# Nanobody design against an HD domain-containing protein

The target was an HD domain-containing protein from Xanthomonadaceae.

Target sequence: MSLVLPAASAAVPSADDAALGVLAAALDQRDPGTGAHCDRVGQLAALVGTHCDLDRRALGDLALAARFHDVGKIGIPDDVLLASRALGAEDWDVMRTHVVRGERLFLATAREDAGRVARLIRHHHEAVDGSGYPDGLRGAQIPLECRVLSLVDAFDAMTSQRPYRAPMPVRDAMRRLGDAVGHQLDADVFAVFERLLPRVQALLA

Starting nanobody, numbered sequentially: EVQLVESGGGLVQAGGSLRLSCVASGIDIGTSKLAWYRQPPGNERDWVATIWLSGTKYADSVKGRFTVSRDNAKNTLYLQMNSLEPEDTATYYCWDFDELIWGQGTLVTVSS

The predicted pose of the binder on its target:
Amino acid sequence: MSLVLPAASAAVPSADDAALGVLAAALDQRDPGTGAHCDRVGQLAALVGTHCDLDRRALGDLALAARFHDVGKIGIPDDVLLASRALGAEDWDVMRTHVVRGERLFLATAREDAGRVARLIRHHHEAVDGSGYPDGLRGAQIPLECRVLSLVDAFDAMTSQRPYRAPMPVRDAMRRLGDAVGHQLDADVFAVFERLLPRVQALLA
Amino acid sequence: EVQLVESGGGLVQAGGSLRLSCVASGIDIGTSKLAWYRQPPGNERDWVATIWLSGTKYADSVKGRFTVSRDNAKNTLYLQMNSLEPEDTATYYCWDFDELIWGQGTLVTVSS
Repeated sequence: MSLVLPAASAAVPSADDAALGVLAAALDQRDPGTGAHCDRVGQLAALVGTHCDLDRRALGDLALAARFHDVGKIGIPDDVLLASRALGAEDWDVMRTHVVRGERLFLATAREDAGRVARLIRHHHEAVDGSGYPDGLRGAQIPLECRVLSLVDAFDAMTSQRPYRAPMPVRDAMRRLGDAVGHQLDADVFAVFERLLPRVQALLA
Repeated sequence: EVQLVESGGGLVQAGGSLRLSCVASGIDIGTSKLAWYRQPPGNERDWVATIWLSGTKYADSVKGRFTVSRDNAKNTLYLQMNSLEPEDTATYYCWDFDELIWGQGTLVTVSS
């Protein structure tokens, strides 16, 4: 069995690719298990995003956002993460959230796509009724990629093996997603996901 | 397994105050993304306030009157409601953004 051609011809990653590799490794060290979660979320996001008519560029941006949506957790000190109360003023805390930190980290890569992907990282916790953060965007103000990401991320979190609880049955997860439509989740994205459910289950089997 | 249980509702005169509690089990409230919503009689649930790792955000209708906070040792989310008005009459629910579950609700009635 020859191993020469694939291994020997592997190009040195570009500086852009190397920066992502460093971020991925740092995130995995801070939050073990995040790699498998992000891989599943990436697969789901690609399937759902395609059927929400995202174009090829948007799907690429979504794939990176899915991989790195929690990258801002790298830089949050334990004492900030464990703070027992918020101190009030709504806007001062935005700069300390992991989504804003993740936005800054991804911008710092200076990649051609950095602005687009960083924007998705910033907004992946917005809720369609404006109850999310950091900016309180509503409905279509939230990038469609984020509305897709929010839904598939929630589904994976409910249906995947976790250290502290058994995976939720798909039927129960779908009911909970449906209960979130109109305040946290986008109704049109949920309708697409619901139609794709057999393919979702096949993809993750 | 994951459960949110609200309490502290009741009847209060306009201008009064109440503190609601939402006791969580099966999650760590200190790292959770949680919100308070309210459902006025005959109406949809309206967003009231959100709390996450180190931030809070409020609906315009309650800014300056309501404060959300948490006690990690008791795994409890609080809503301090001051200067209550009859329009604040509603069933108040806590919501978990990650688990996508509601509590059972606690009724607040503000009389004029």

All structures and binding outcomes here were computed, and none was measured.

## CDR3 and the CDR2 turn

The first variant combined S54->R, G55->S and L100->F in the binder, and predicted binding was reduced. No reliable pose emerged. Binder L100 had nestled against target M158, R176, L177 and A180, where a rigid ring may fit poorly, although the two CDR2 replacements beside target D93 could also have been responsible.

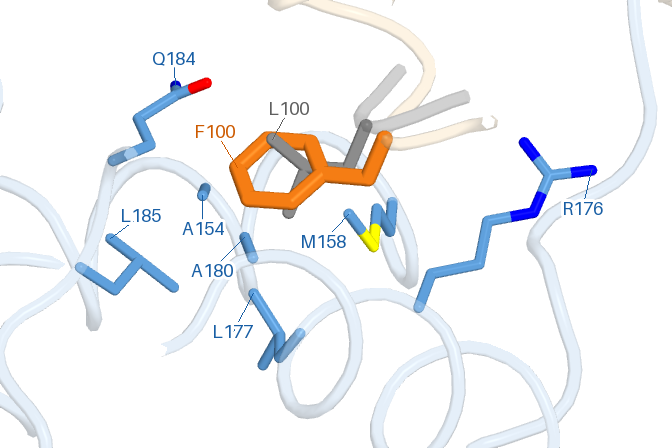
L100->F among target M158, R176, L177 and A180, with the old side chain gray, the new one orange and target residues blue. Here and below, any dashes link polar atoms that lie close in one sampled model; a bond that most other predictions lack is treated as absent in the text.

T50->H, K57->S and F97->K together were predicted to impair binding, leaving the placement uncertain. In the starting design, still the baseline, T50 hydrogen-bonded to the backbone of target S131, F97 lay against target Q184, and K57 only grazed the surface. Bulk at 50 or charge at 97 may have been unwelcome.

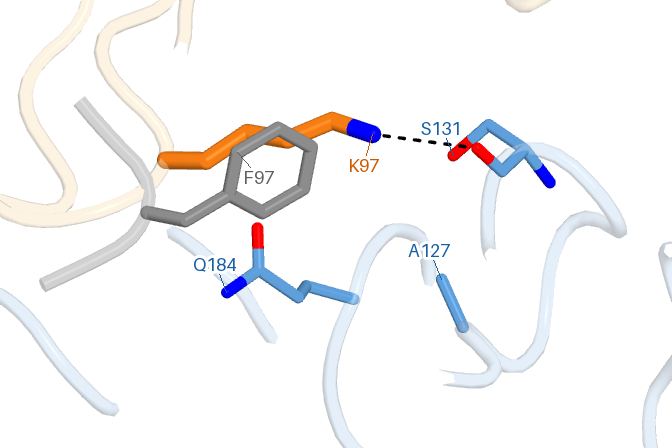
F97->K beside target A127, S131 and Q184.

With G55->N and I101->F, predicted affinity was lower, and the binder had no well-defined position. G55 had brushed target D93, while I101 had rested on target R176. Either enlargement could have caused crowding.

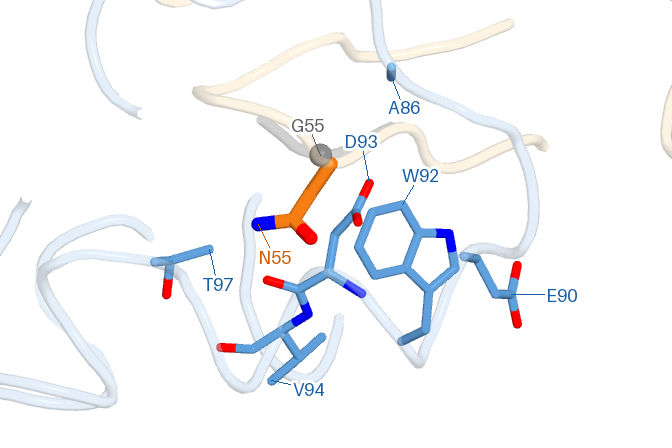
G55->N near target W92, D93 and V94, with the variant laid onto the earlier design's pose.

E99->A alone was predicted to be deleterious. This CDR3 glutamate had formed salt bridges with target R165 and R176, plus a backbone hydrogen bond to R176. Alanine has the same backbone but no charge, so the loss of a dependable pose probably reflected the missing salt bridges.

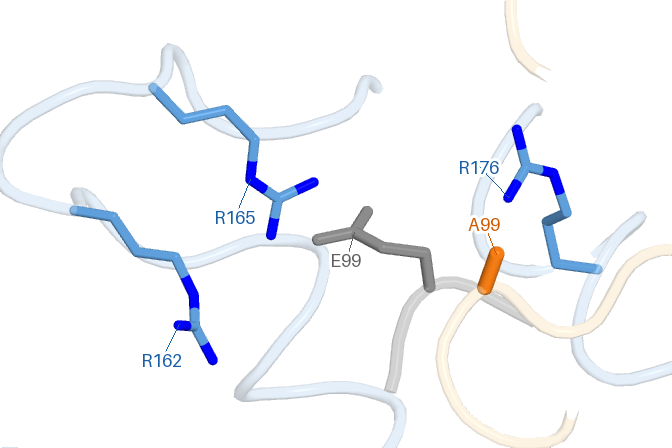
E99->A facing target R162, R165 and R176.

## CDR1 and CDR2 around target Y133

K33->Q with L53->R improved predicted binding, and this variant became the baseline. In CDR1, Q33 touched target Y133 more lightly than lysine had. In CDR2, L53 had skimmed target V80, whereas R53 leaned on target L87. Binder T50 lost its hydrogen bond to target S131. The new packing may have helped, but neither replacement was tested alone.

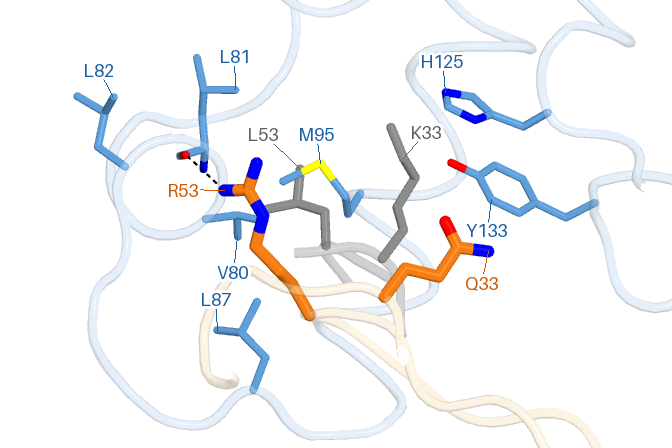
L53->R and K33->Q with target V80, L87 and Y133.

W52->Y and S54->G came next; the modelled interface improved, and both were kept. W52 had contacted target W92 and Y133, while Y52 retained only Y133. G54 gave up serine's packing and hydrogen bonds with target D91 and W92. Elsewhere, binder K57 and W102 lost hydrogen bonds, but T50 regained its bond to target S131. Smaller side chains may have let CDR2 settle more favorably despite the lost contacts.

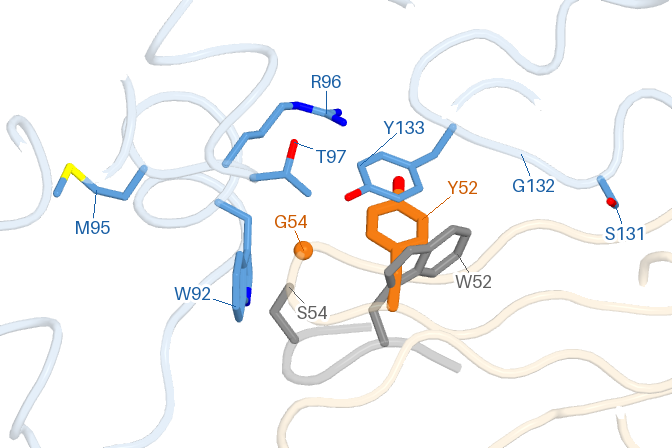
S54->G and W52->Y near target W92, T97 and Y133.

G30->S in CDR1 was predicted to be beneficial and joined the baseline. Neither residue made lasting contact with the target, so the contacts offered no explanation.

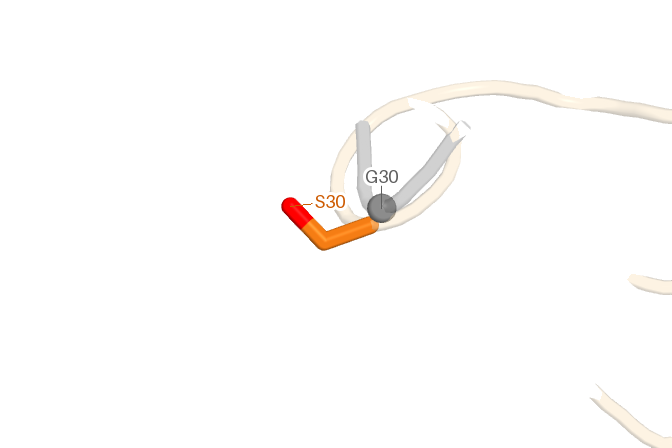
G30->S, with no target residue close enough to draw.

## Position 52 and the surrounding loops

For Y52->E, E99->Y and I101->Y together, predicted affinity was much lower, with no trustworthy pose. Baseline Y52 lay against target T97 and Y133, and I101 only brushed target R176. The variant removed both that aromatic packing and the E99 salt bridges, either of which could have mattered.

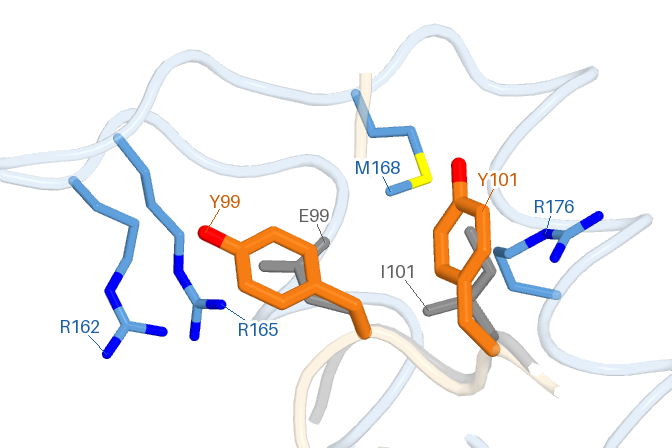
E99->Y and I101->Y near target R162, R165 and R176.

Q33->K, Y52->E and G54->S sharply reduced predicted binding, and the complex could not be modelled reliably. Q33 had by then settled against target Y133, and G54 lay near target D93 and V94. Two replacements restored starting residues, which cast suspicion on E52, a charged substitute for a packed ring, without isolating it.

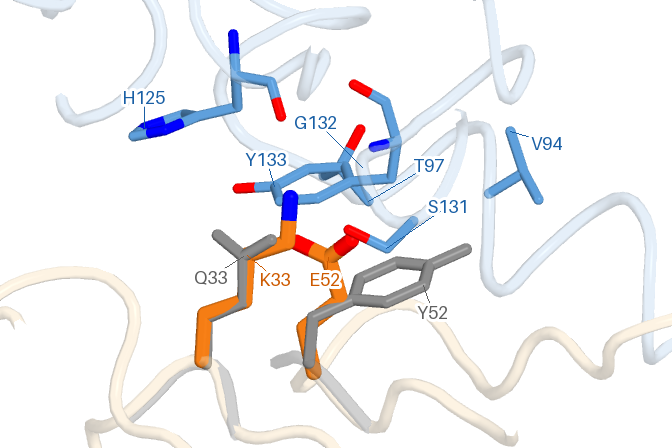
Q33->K and Y52->E near target T97 and Y133, with the variant laid onto the earlier design's pose.

The combination T31->D, R53->G and D98->G gave higher predicted affinity and was carried forward. None of these positions, one in each CDR, steadily touched the target before or after; R53 had already left target L87. Binder K57 lost a hydrogen bond to the backbone of target P134. The contacts did not account for the gain, which may have involved loop shape.

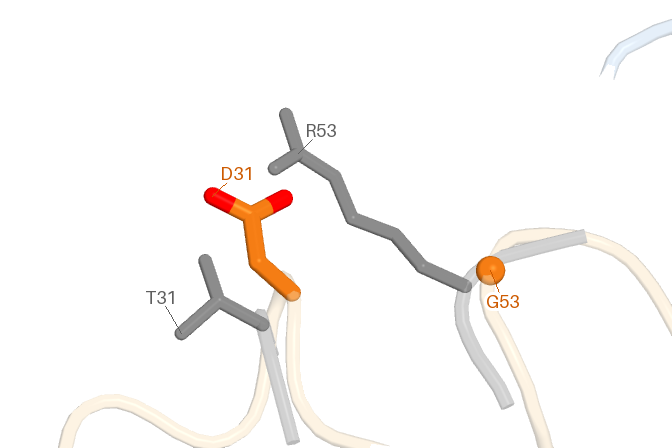
R53->G and T31->D, with no target residue near enough to draw.

Q33->I with K57->Y was predicted to impair binding severely, and no convincing pose remained. Both baseline residues had pressed against target Y133. Their flexible side chains may have fitted around its ring better than a branched isoleucine or a bulky tyrosine could.

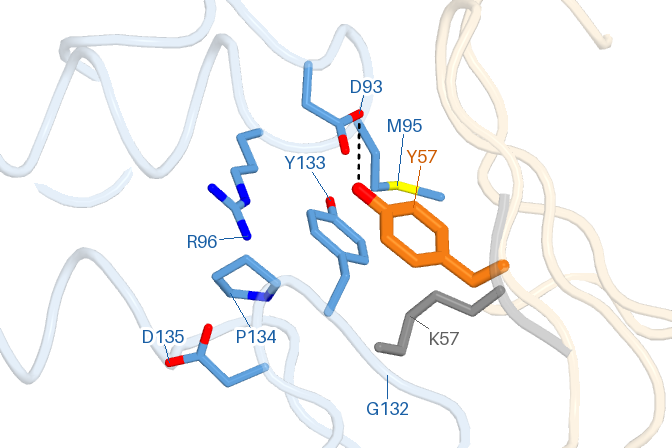
K57->Y near target G132, Y133 and P134.

After Y52->H alone, the modelled interface deteriorated greatly. Histidine left target T97 and Y133 for target W92 and R96, hydrogen-bonding to the latter, and binder K57 also lost its hold on Y133. The new bonds apparently could not make up for the packing around that tyrosine.

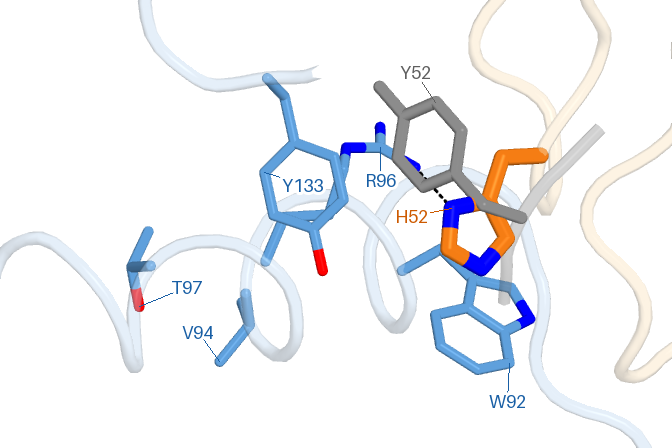
Y52->H among target W92, R96, T97 and Y133.

## The CDR3 pocket, the arginine cluster and CDR2

G55->P, L100->M and I101->Y together lowered predicted affinity. M100 kept leucine's partners and also reached target A154, Q184 and L185. Y101 lay more fully on target R176, and P55 just grazed target D93 and V94. However, binder K57 came away from target Y133, perhaps because proline constrained CDR2. More extensive contact did not mean a better prediction.

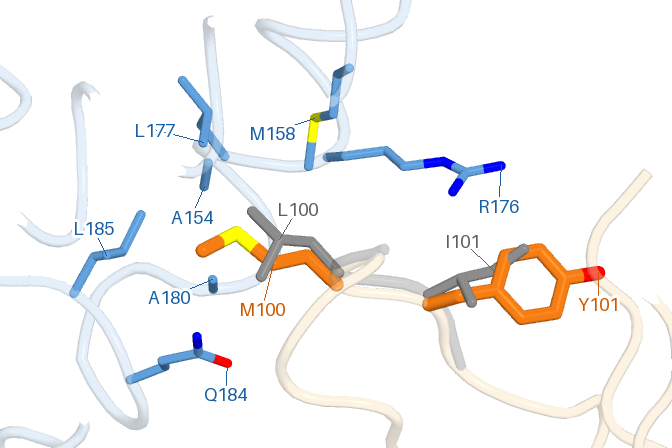
L100->M and I101->Y with target A154, M158, R176, Q184 and L185.

Y52->H, F97->Y and E99->D were jointly predicted to be deleterious, though less so than Y52->H alone. Here H52 contacted target W92 and R96 while keeping Y133, and the Y97 hydroxyl added hydrogen bonding to target S131; either might have softened the loss. Baseline E99 formed salt bridges with target R162, R165 and R176, but the shorter aspartate kept only the one to R165. Binder K57 traded its packing on target Y133 for a hydrogen bond to the backbone of target G132.

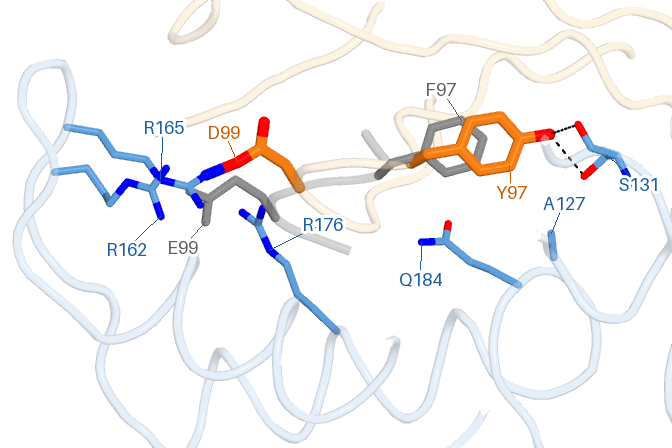
F97->Y and E99->D with target S131, Q184, R162, R165 and R176.

With G55->R, predicted binding was greatly reduced. Glycine had only brushed target D93, whereas arginine put a positive charge near target R96. Binder Y52 gained packing on R96 and binder W102 a hydrogen bond to the backbone of target D179, but K57 again lost target Y133. Repulsion probably contributed. Since the variants with neutral serine, asparagine or proline here also fared worse, albeit alongside other replacements, the turn may additionally have needed glycine's flexibility.

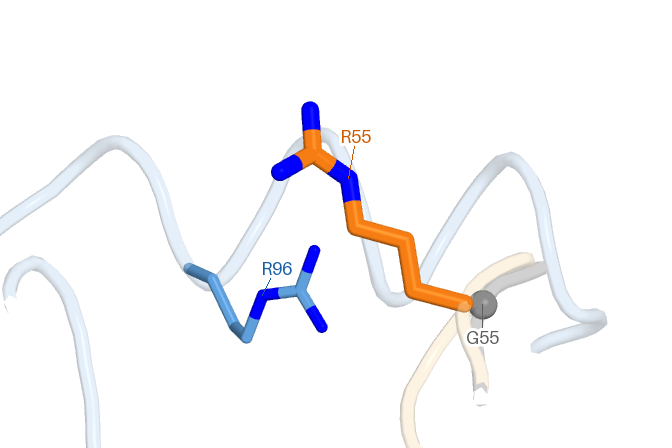
G55->R near target R96, with the old binder laid onto the new pose.

## The whole interface

The best design carried G30->S, T31->D, K33->Q, W52->Y, L53->G, S54->G and D98->G. Its predicted binding was greatly improved over the start, and its interface was modelled with confidence.

Final nanobody: EVQLVESGGGLVQAGGSLRLSCVASGIDISDSQLAWYRQPPGNERDWVATIYGGGTKYADSVKGRFTVSRDNAKNTLYLQMNSLEPEDTATYYCWDFGELIWGQGTLVTVSS

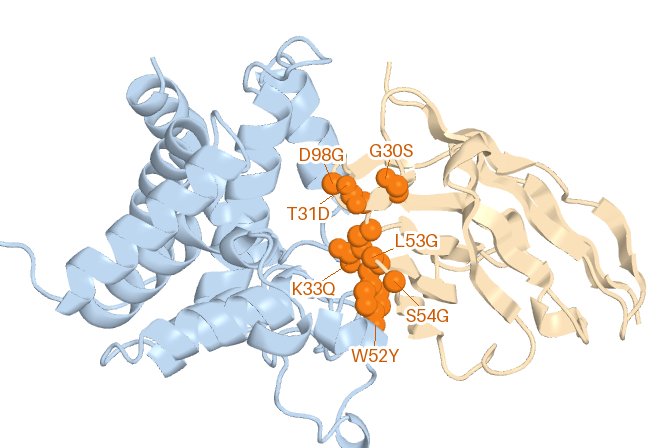
The final complex, with the target pale blue, the binder pale orange and side chains that differ from the start as orange spheres.

In CDR3, the predictions favored a long acidic side chain, E99, facing target R162, R165 and R176. They also favored keeping aliphatic L100 against target M158, R176, L177 and A180, and aromatic F97 against target S131 and Q184, although replacements at these two positions were never tested alone.

Around target Y133, the preferred arrangement was Y52 together with flexible Q33 and K57, while small, polar T50 hydrogen-bonded to the backbone of target S131. Binder Y37, W47, W95 and W102 supplied aromatic packing and hydrogen bonds along target D129, S131, A180, H183 and Q184, but were never varied.

The best-ranked CDR2 turn had glycines at 53 to 55. The predictions argued against removing the charge at 99, putting histidine or glutamate at 52, placing a positive charge at 55 near target R96, or gaining contacts elsewhere at the expense of packing on target Y133.